# A nanobody against an archaeal anti-sigma factor antagonist

Our target is an anti-sigma factor antagonist from Archaea.

Target sequence: MEISQTTINDVPVVSVSGRIDAATSRDLETVLNDLIEQNQSMIVLDLGGVEYVSSVGLRVMLAALKKVKPKKGDLLLVSMQPFVKEVFEITGFTRLFAIFPGQAEALLHAKSH

Starting nanobody, numbered sequentially rather than by an antibody scheme: QVQLQESGGGLVQAGGSLRLSCAASGRTDSLLLVGWFRQAPGKEREFVATVFPDFGEAVYADFVKGRFTLSRDNAKNMVYLQMNSLKPEDTAVYYCGAALFALNIDLPSEYDYWGQGTQVTVSS

Modelled complex:
């Protein structure tokens, strides 16, 4: 699993590639928690390179969402591959997360909120 | 490490209303879902409604059709199921269930904790 981070229009964009599983989820959790601790509550998470997400990986994303929502923030998910999107549909997480085709759409959402 | 206790069941005439309560205690801050299932004699436990307590999002089975409303009081760790326009086919034991995590939020096997159930009987 590789994680990269950039900032676009004062919004952190975290890009992940590979597998988000029990062995790798801690690294994603650390990146997200560090941003939230730095008072970054509006975060774009680009899952375009993600081929697999385990239940542990889903819990990391839920925990981050739980932390940003009280701060009027959001965790915006973008570029999900069909298999990963199906996992979010089955879990009902599409009702919890704001999901976009790509970064541009998510950044427009972040600008207006 | 989570205990659930239902209350509010009883006998009611068709067209009537009942409000079920689920009191949760223990380590409730880690729960993803708290919801309601029902089981009629000779049938499998059937999904009714569930809520994501930290987010306030509720999901209902199709048969509810706006007759039931799920609400919560997080300060008291209570989840309520307001049941209106009750029909004889709503007769069942209603169970409160809670899950630490679920891939399929409408499947009973995904729920880790259960109450003892409360009987709802709707007479014609």
């Amino acid at each position: 699993m590789e994680i990269s981070q950039t900032t676009i229009n004062d919004v952190p964009v975290v890009s992940v590639s590979g597998r988000i599983d029990a062995a790798t989820s801690r690294d994603l959790e650390t990146v997200l928690n560090d941003l939230i601790e730095q008072n970054q509550s509006m975060i774009v998470l680009d899952l375009g390179g993600v081929e697999y997400v385990s239940s542990v990986g889903l819990r990391v994303m839920l925990a981050a969402l739980k932390k940003v929502k009280p701060k009027k923030g959001d965790l915006l998910l973008v570029s999900m591959q069909p298999f990963v999107k199906e996992v979010f549909e089955i879990t009902g997480f599409t009702r919890l997360f704001a999901i976009f085709p790509g970064q541009a759409e998510a950044l427009l959402h972040a600008k207006s909120h | 490490q989570v205990q659930l206790q239902e209350s509010g069941g009883g006998l009611v005439q068709a067209g009537g209303s009942l409000r079920l309560s689920c009191a949760a205690s223990g380590r409730t801050d880690s729960l993803l879902l708290v919801g309601w299932f029902r089981q009629a004699p000779g049938k499998e436990r059937e999904f009714v409604a569930t809520v994501f307590p930290d987010f306030g999002e509720a999901v209902y089975a199709d048969f509810v059709k706006g007759r039931f409303t799920l609400s919560r009081d997080n300060a008291k760790n209570m989840v309520y199921l307001q049941m209106n326009s009750l029909k004889p086919e709503d007769t069942a034991v209603y169970y409160c269930g809670a899950a630490l995590f679920a891939l399929n939020i409408d499947l009973p096997s995904e729920y880790d904790y259960w109450g003892q159930g409360t009987q709802v009987t709707v007479s014609s």

Every structure and binding effect here is a model's prediction, presumably a reasonable guess, but never a measurement.

## Side chains in CDR2 and CDR3

We begin in the nanobody's CDR2 with F52Y, which is disfavored by the calculation. The replacement adds a hydroxyl to the ring, but neither version docks reliably, so we have no contacts to explain the result. The starting design remains our parent, the best so far.

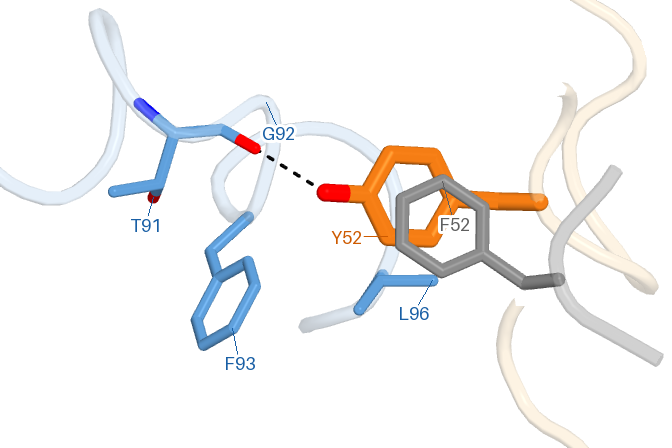
F52Y beside target Thr91, Gly92, Phe93 and Leu96, with the old side chain gray, the new one orange and target residues blue. Only one of the repeated predictions is pictured each time, with dashes for its possible hydrogen bonds; some don't hold up in repeat predictions, and the text doesn't count them.

Further along that loop, F55V underperforms in silico. Valine offers much less nonpolar surface than phenylalanine, which might matter, though the binding position is still uncertain.

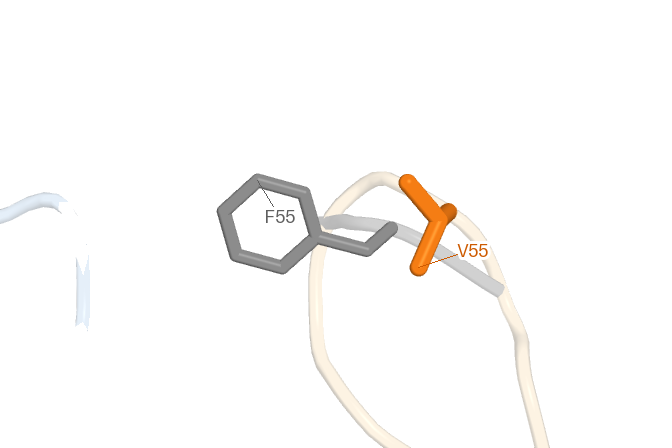
F55V, with the old binder laid onto the new pose and no target residue close enough to draw.

Now take F101L in CDR3: predicted affinity falls. Leucine keeps the position hydrophobic but gives up the flat ring. Without a dependable complex, we can only suspect that shape counts.

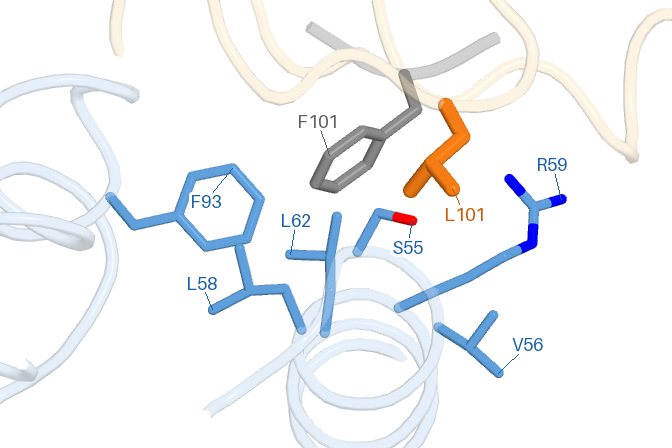
F101L near target Ser55, Val56, Leu58, Arg59, Leu62 and Phe93.

Pairing F101Y with N104F gives a mutant that is inferior by the score. One CDR3 position gains a hydroxyl and the other trades an amide for a ring. The docking stays unresolved, and we cannot divide the blame.

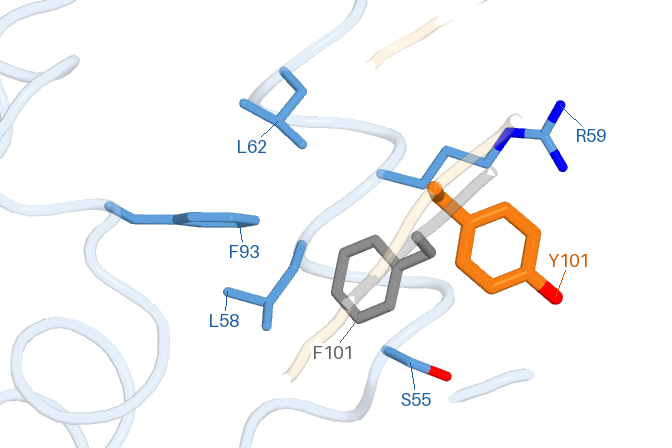
F101Y near target Ser55, Leu58, Arg59, Leu62 and Phe93.

Back in CDR2, the calculation disfavors E57F. An aromatic ring displaces a negative charge, with no trustworthy contacts to show why that hurts.

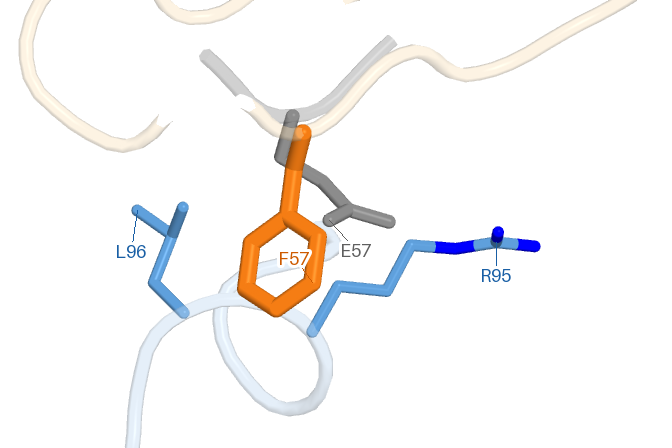
E57F beside target Arg95 and Leu96.

## CDR1 and position 52 of CDR2

With F52E, we put a charge where a ring was, and predicted affinity drops. Glutamate is costly to bury, although the model cannot place this mutant well enough to say whether it is buried.

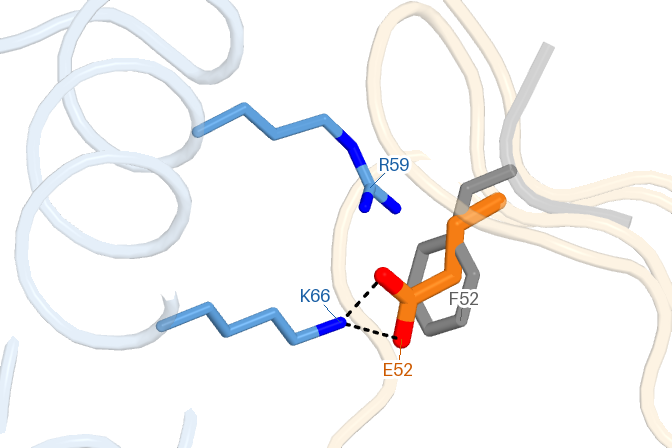
F52E with target Arg59 and Lys66, the old binder laid onto the new pose.

Combine L32Y in CDR1 with F52E, and the mutant underperforms in silico, again without a settled position. Since F52E loses on its own, we learn little about the tyrosine.

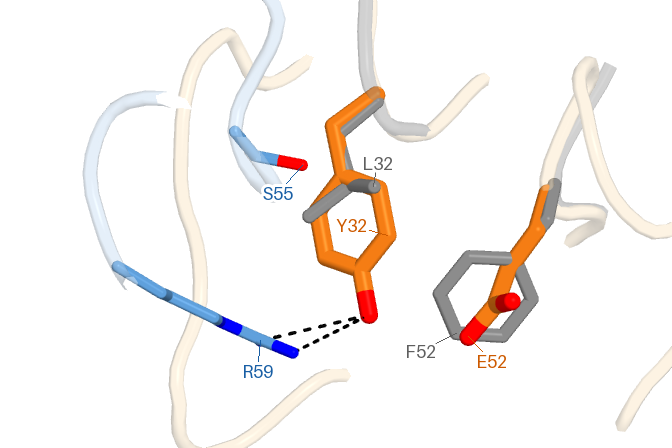
L32Y and F52E with target Ser55 and Arg59, the old binder laid onto the new pose.

L32D by itself is inferior by the score. Aspartate is shorter than leucine and charged, so lost hydrophobic surface is a possible cause, but the docking is too doubtful to tell.

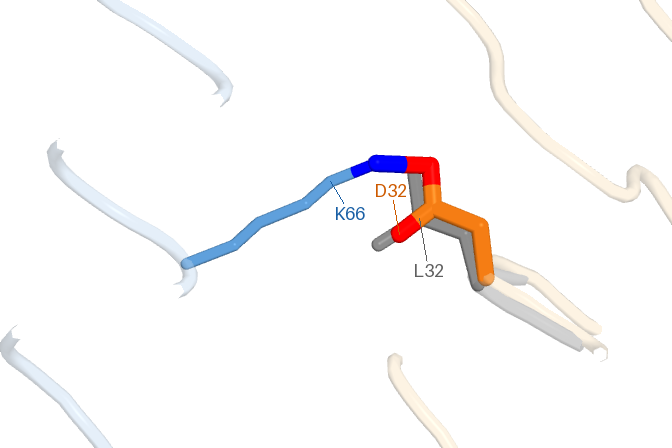
L32D with target Lys66, the old binder laid onto the new pose.

Next come L32G and, in CDR3, D106R, a pair the calculation disfavors. One removes a side chain and the other reverses a charge. No clear complex emerges to separate their effects.

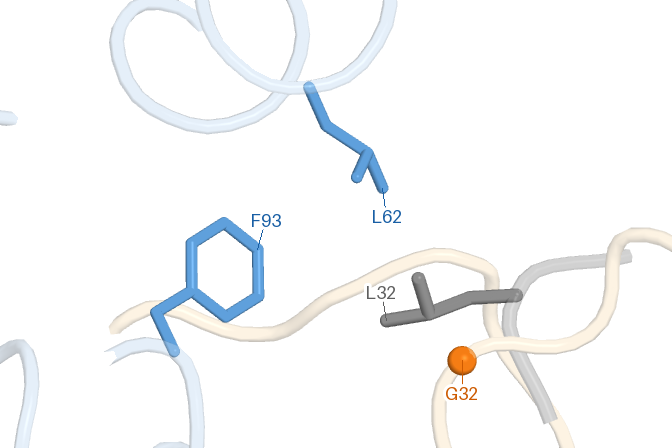
L32G near target Leu62 and Phe93.

For F52I, predicted affinity falls, and the placement remains uncertain. Tyrosine, glutamate and isoleucine have now all trailed the nanobody's Phe52, suggesting that a plain aromatic ring suits this position.

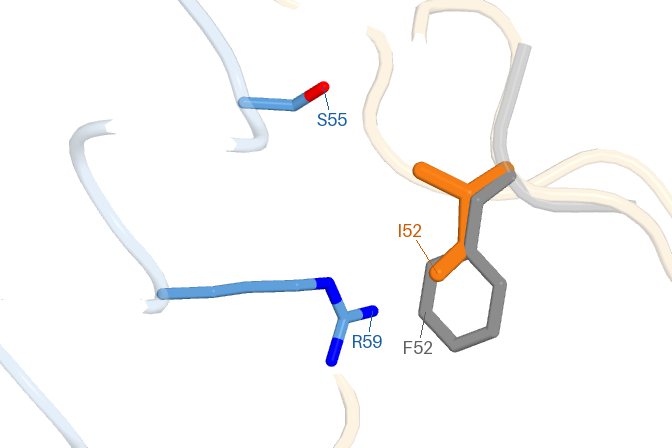
F52I with target Ser55 and Arg59, the old binder laid onto the new pose.

## Along the CDR3 loop

L103I comes out about level with the parent in silico. It merely moves a branch in a hydrophobic side chain, and neither version docks convincingly. We are still carrying the starting sequence.

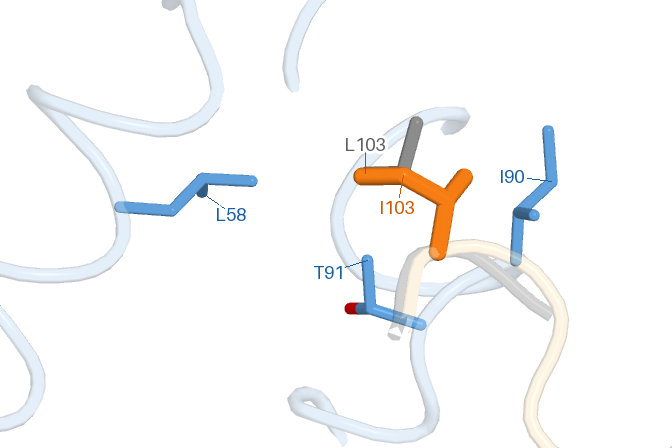
L103I near target Leu58, Ile90 and Thr91.

L100G is favored by the calculation. We now get a credible complex, yet the nanobody's Gly100 makes no persistent contact with the target. The benefit is presumably indirect: glycine frees space and allows more backbone angles, which may help CDR3 settle. This mutant becomes the parent.

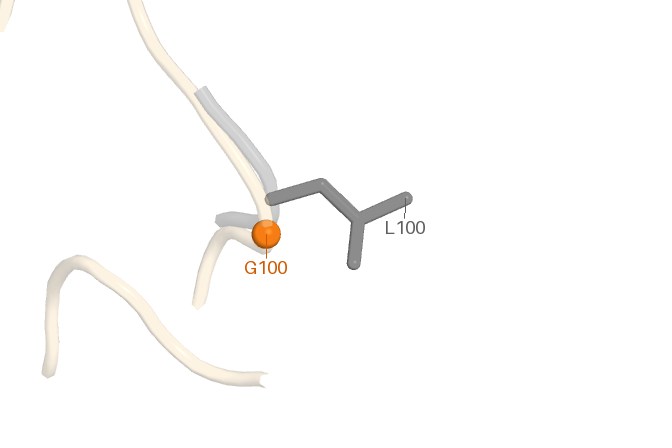
L100G, with no target residue close enough to draw.

On that background, L103E makes predicted affinity fall sharply. In the parent, the nanobody's Leu103 rests against target Ser55; with glutamate, the model can no longer place the binder reliably. A charge here may be hard to accommodate in this version of the nanobody, so we keep leucine.

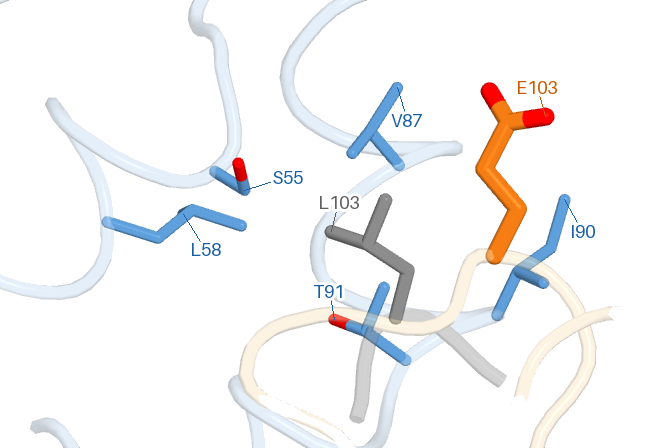
L103E near target Ser55, Leu58, Val87, Ile90 and Thr91.

Now D106R alone: it outperforms the parent in silico by a wide margin. The nanobody's Asp106 had no lasting target contact, while arginine just grazes target Glu89 and Ile90. A positive charge plausibly suits the neighborhood of Glu89 better, though no salt bridge appears.

Next door, the nanobody's Ile105 gains a backbone-to-backbone hydrogen bond with target Ile90, which may help fix the loop. The gain comes even though binder Asp54 stops nestling against target Lys66 and binder Phe101 leaves target Phe93. Notice that D106R lost when paired with L32G in the starting sequence, so a losing pair can conceal a useful replacement. Our parent now carries L100G and D106R.

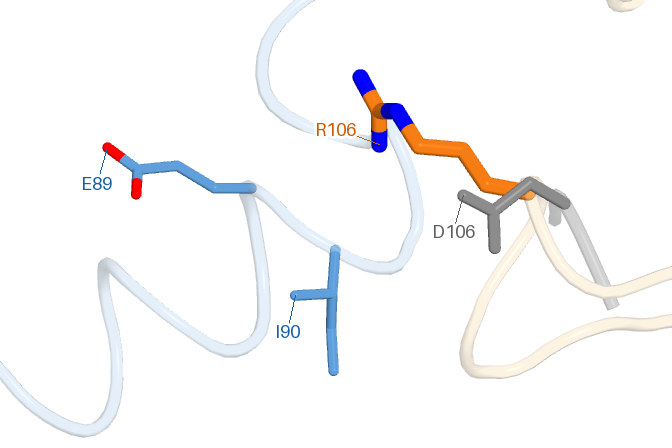
D106R beside target Glu89 and Ile90.

## Where the three loops meet the target

The combination of D54E in CDR2 and F101Y in CDR3 is inferior by the score. The nanobody's Asp54 forms a salt bridge with target Lys66; the longer glutamate keeps it and also lies against that lysine. Meanwhile, binder Phe101 touches target Ser55, Leu58 and Arg59, and tyrosine retains the serine and arginine but loses Leu58. That lost hydrophobic contact could explain the decline and would fit the earlier results at 101, but neither replacement is isolated. We keep neither.

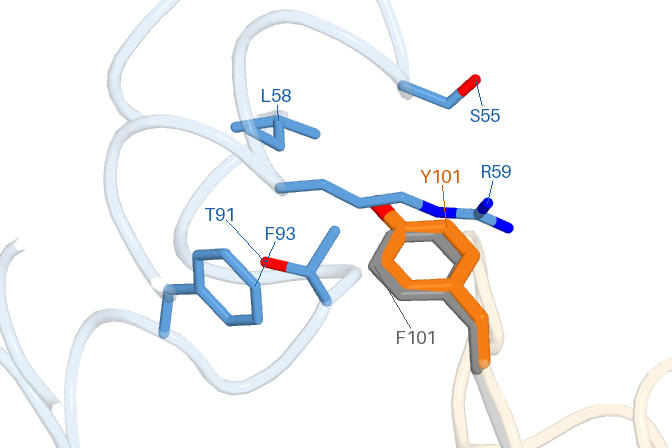
F101Y near target Ser55, Leu58, Arg59, Thr91 and Phe93.

Put P53L in CDR2 together with L103E in CDR3, and predicted affinity rises. Binder position 53 has no stable target contact as either proline or leucine. Glu103 stays against target Ser55, as leucine did, but loses a backbone-to-backbone hydrogen bond with target Thr91.

The gains lie elsewhere: binder Asp54 settles against target Lys66 again, binder Val59 meets target Arg95, and binder Phe101 returns to target Phe93. Removing proline's constraint might let CDR2 adjust, but we cannot credit either replacement alone. Remember that L103E did very poorly before Arg106 and Leu53 were present, so its effect seems to depend on context. Both replacements join the parent.

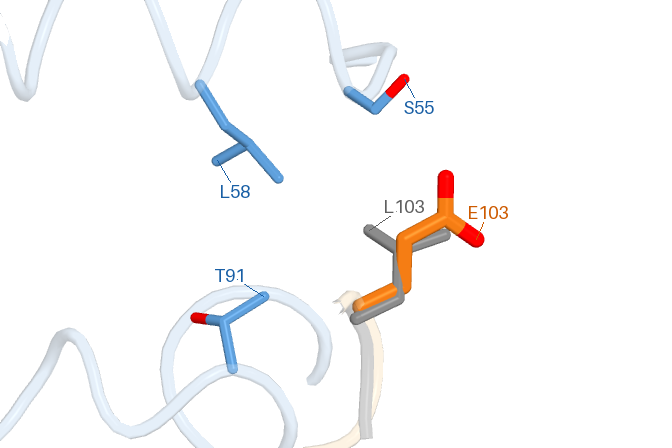
L103E near target Ser55, Leu58 and Thr91.

Turning to CDR1, L32G alone is strongly disfavored by the calculation. The nanobody's Leu32 leans on target Leu62, and glycine has no side chain to do so. Binder Phe101 also loses its contact with target Ser55. We can infer that Leu32 supplies a hydrophobic contact and may brace CDR3, consistent with the losses in every earlier mutant that replaced it.

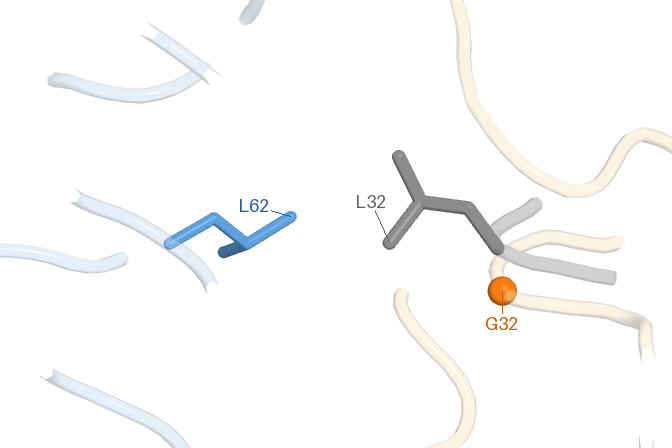
L32G beside target Leu62.

N104Q, in CDR3, underperforms badly in silico. The nanobody's Asn104 only brushes target Ile90, yet one extra methylene leaves the model unable to dock the binder with confidence. So light a contact does not explain the loss. Perhaps the short amide helps shape the loop, which would also fit the loss for the pair containing N104F.

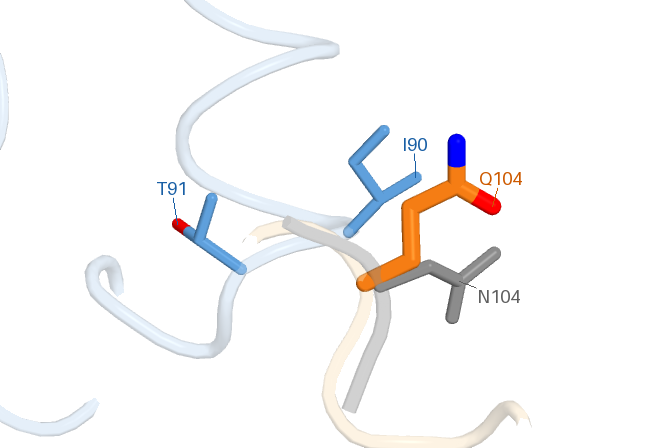
N104Q with target Ile90 and Thr91, the mutant laid onto the earlier design's pose.

With A102N, also in CDR3, predicted affinity falls. Alanine and asparagine both make only glancing contact with target Thr91, so the contacts offer no explanation. The larger, polar side chain may fit the loop less well. The parent stands.

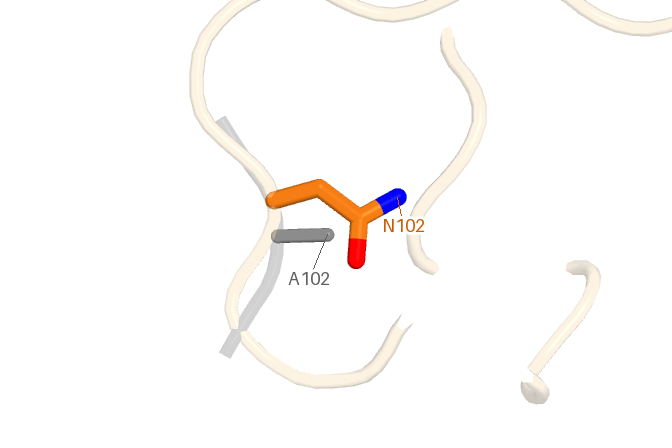
A102N, with no target residue close enough to draw.

## The whole interface

Our best design carries P53L, L100G, L103E and D106R. It is far superior to the start by the score, and its predicted interface is a confident one.

Final sequence: QVQLQESGGGLVQAGGSLRLSCAASGRTDSLLLVGWFRQAPGKEREFVATVFLDFGEAVYADFVKGRFTLSRDNAKNMVYLQMNSLKPEDTAVYYCGAAGFAENIRLPSEYDYWGQGTQVTVSS

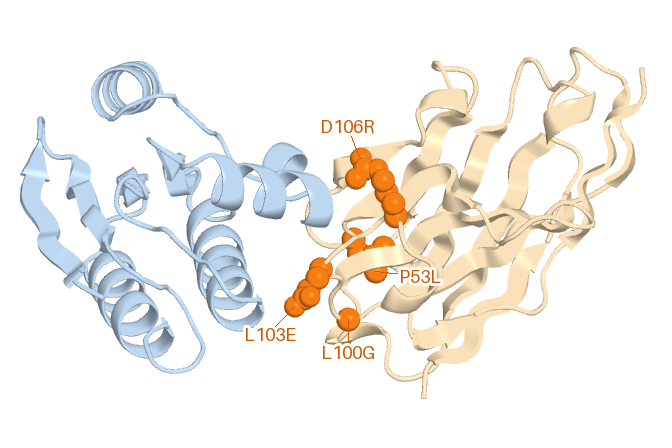
The final complex, with the target pale blue, the binder pale orange and side chains that differ from the start as orange spheres.

So what does this target want? The predictions favor hydrophobic side chains over its largely helical site. Binder Phe52 covers target Gly92, Phe93 and Leu96, and binder Phe55 covers target Leu62, Leu65, Lys66 and Leu96. Binder Phe101 spans target Ser55, Leu58, Arg59 and Phe93, while binder Leu32 meets target Leu62.

They also favor acidic partners for the target's positive charges. Binder Asp54 forms a salt bridge with target Lys66, and binder Glu57 forms one with target Arg95 while touching Leu96. That arginine also hydrogen-bonds to the backbone of binder Ala58 and rests against binder Val59.

In CDR3, the calculation prefers glycine at 100, alanine at 102, asparagine at 104 and arginine at 106. Binder Ile105 lies on target Thr91 and makes its backbone hydrogen bond with target Ile90. Glu103, against target Ser55, is favored only in the company of Leu53 and Arg106.

Finally, the predictions argue against swapping out the nanobody's three interface phenylalanines, stripping away Leu32, giving up the charge at 57, or enlarging 102 or 104. Even a residue that hardly reaches the target can matter, probably through the shape of its loop.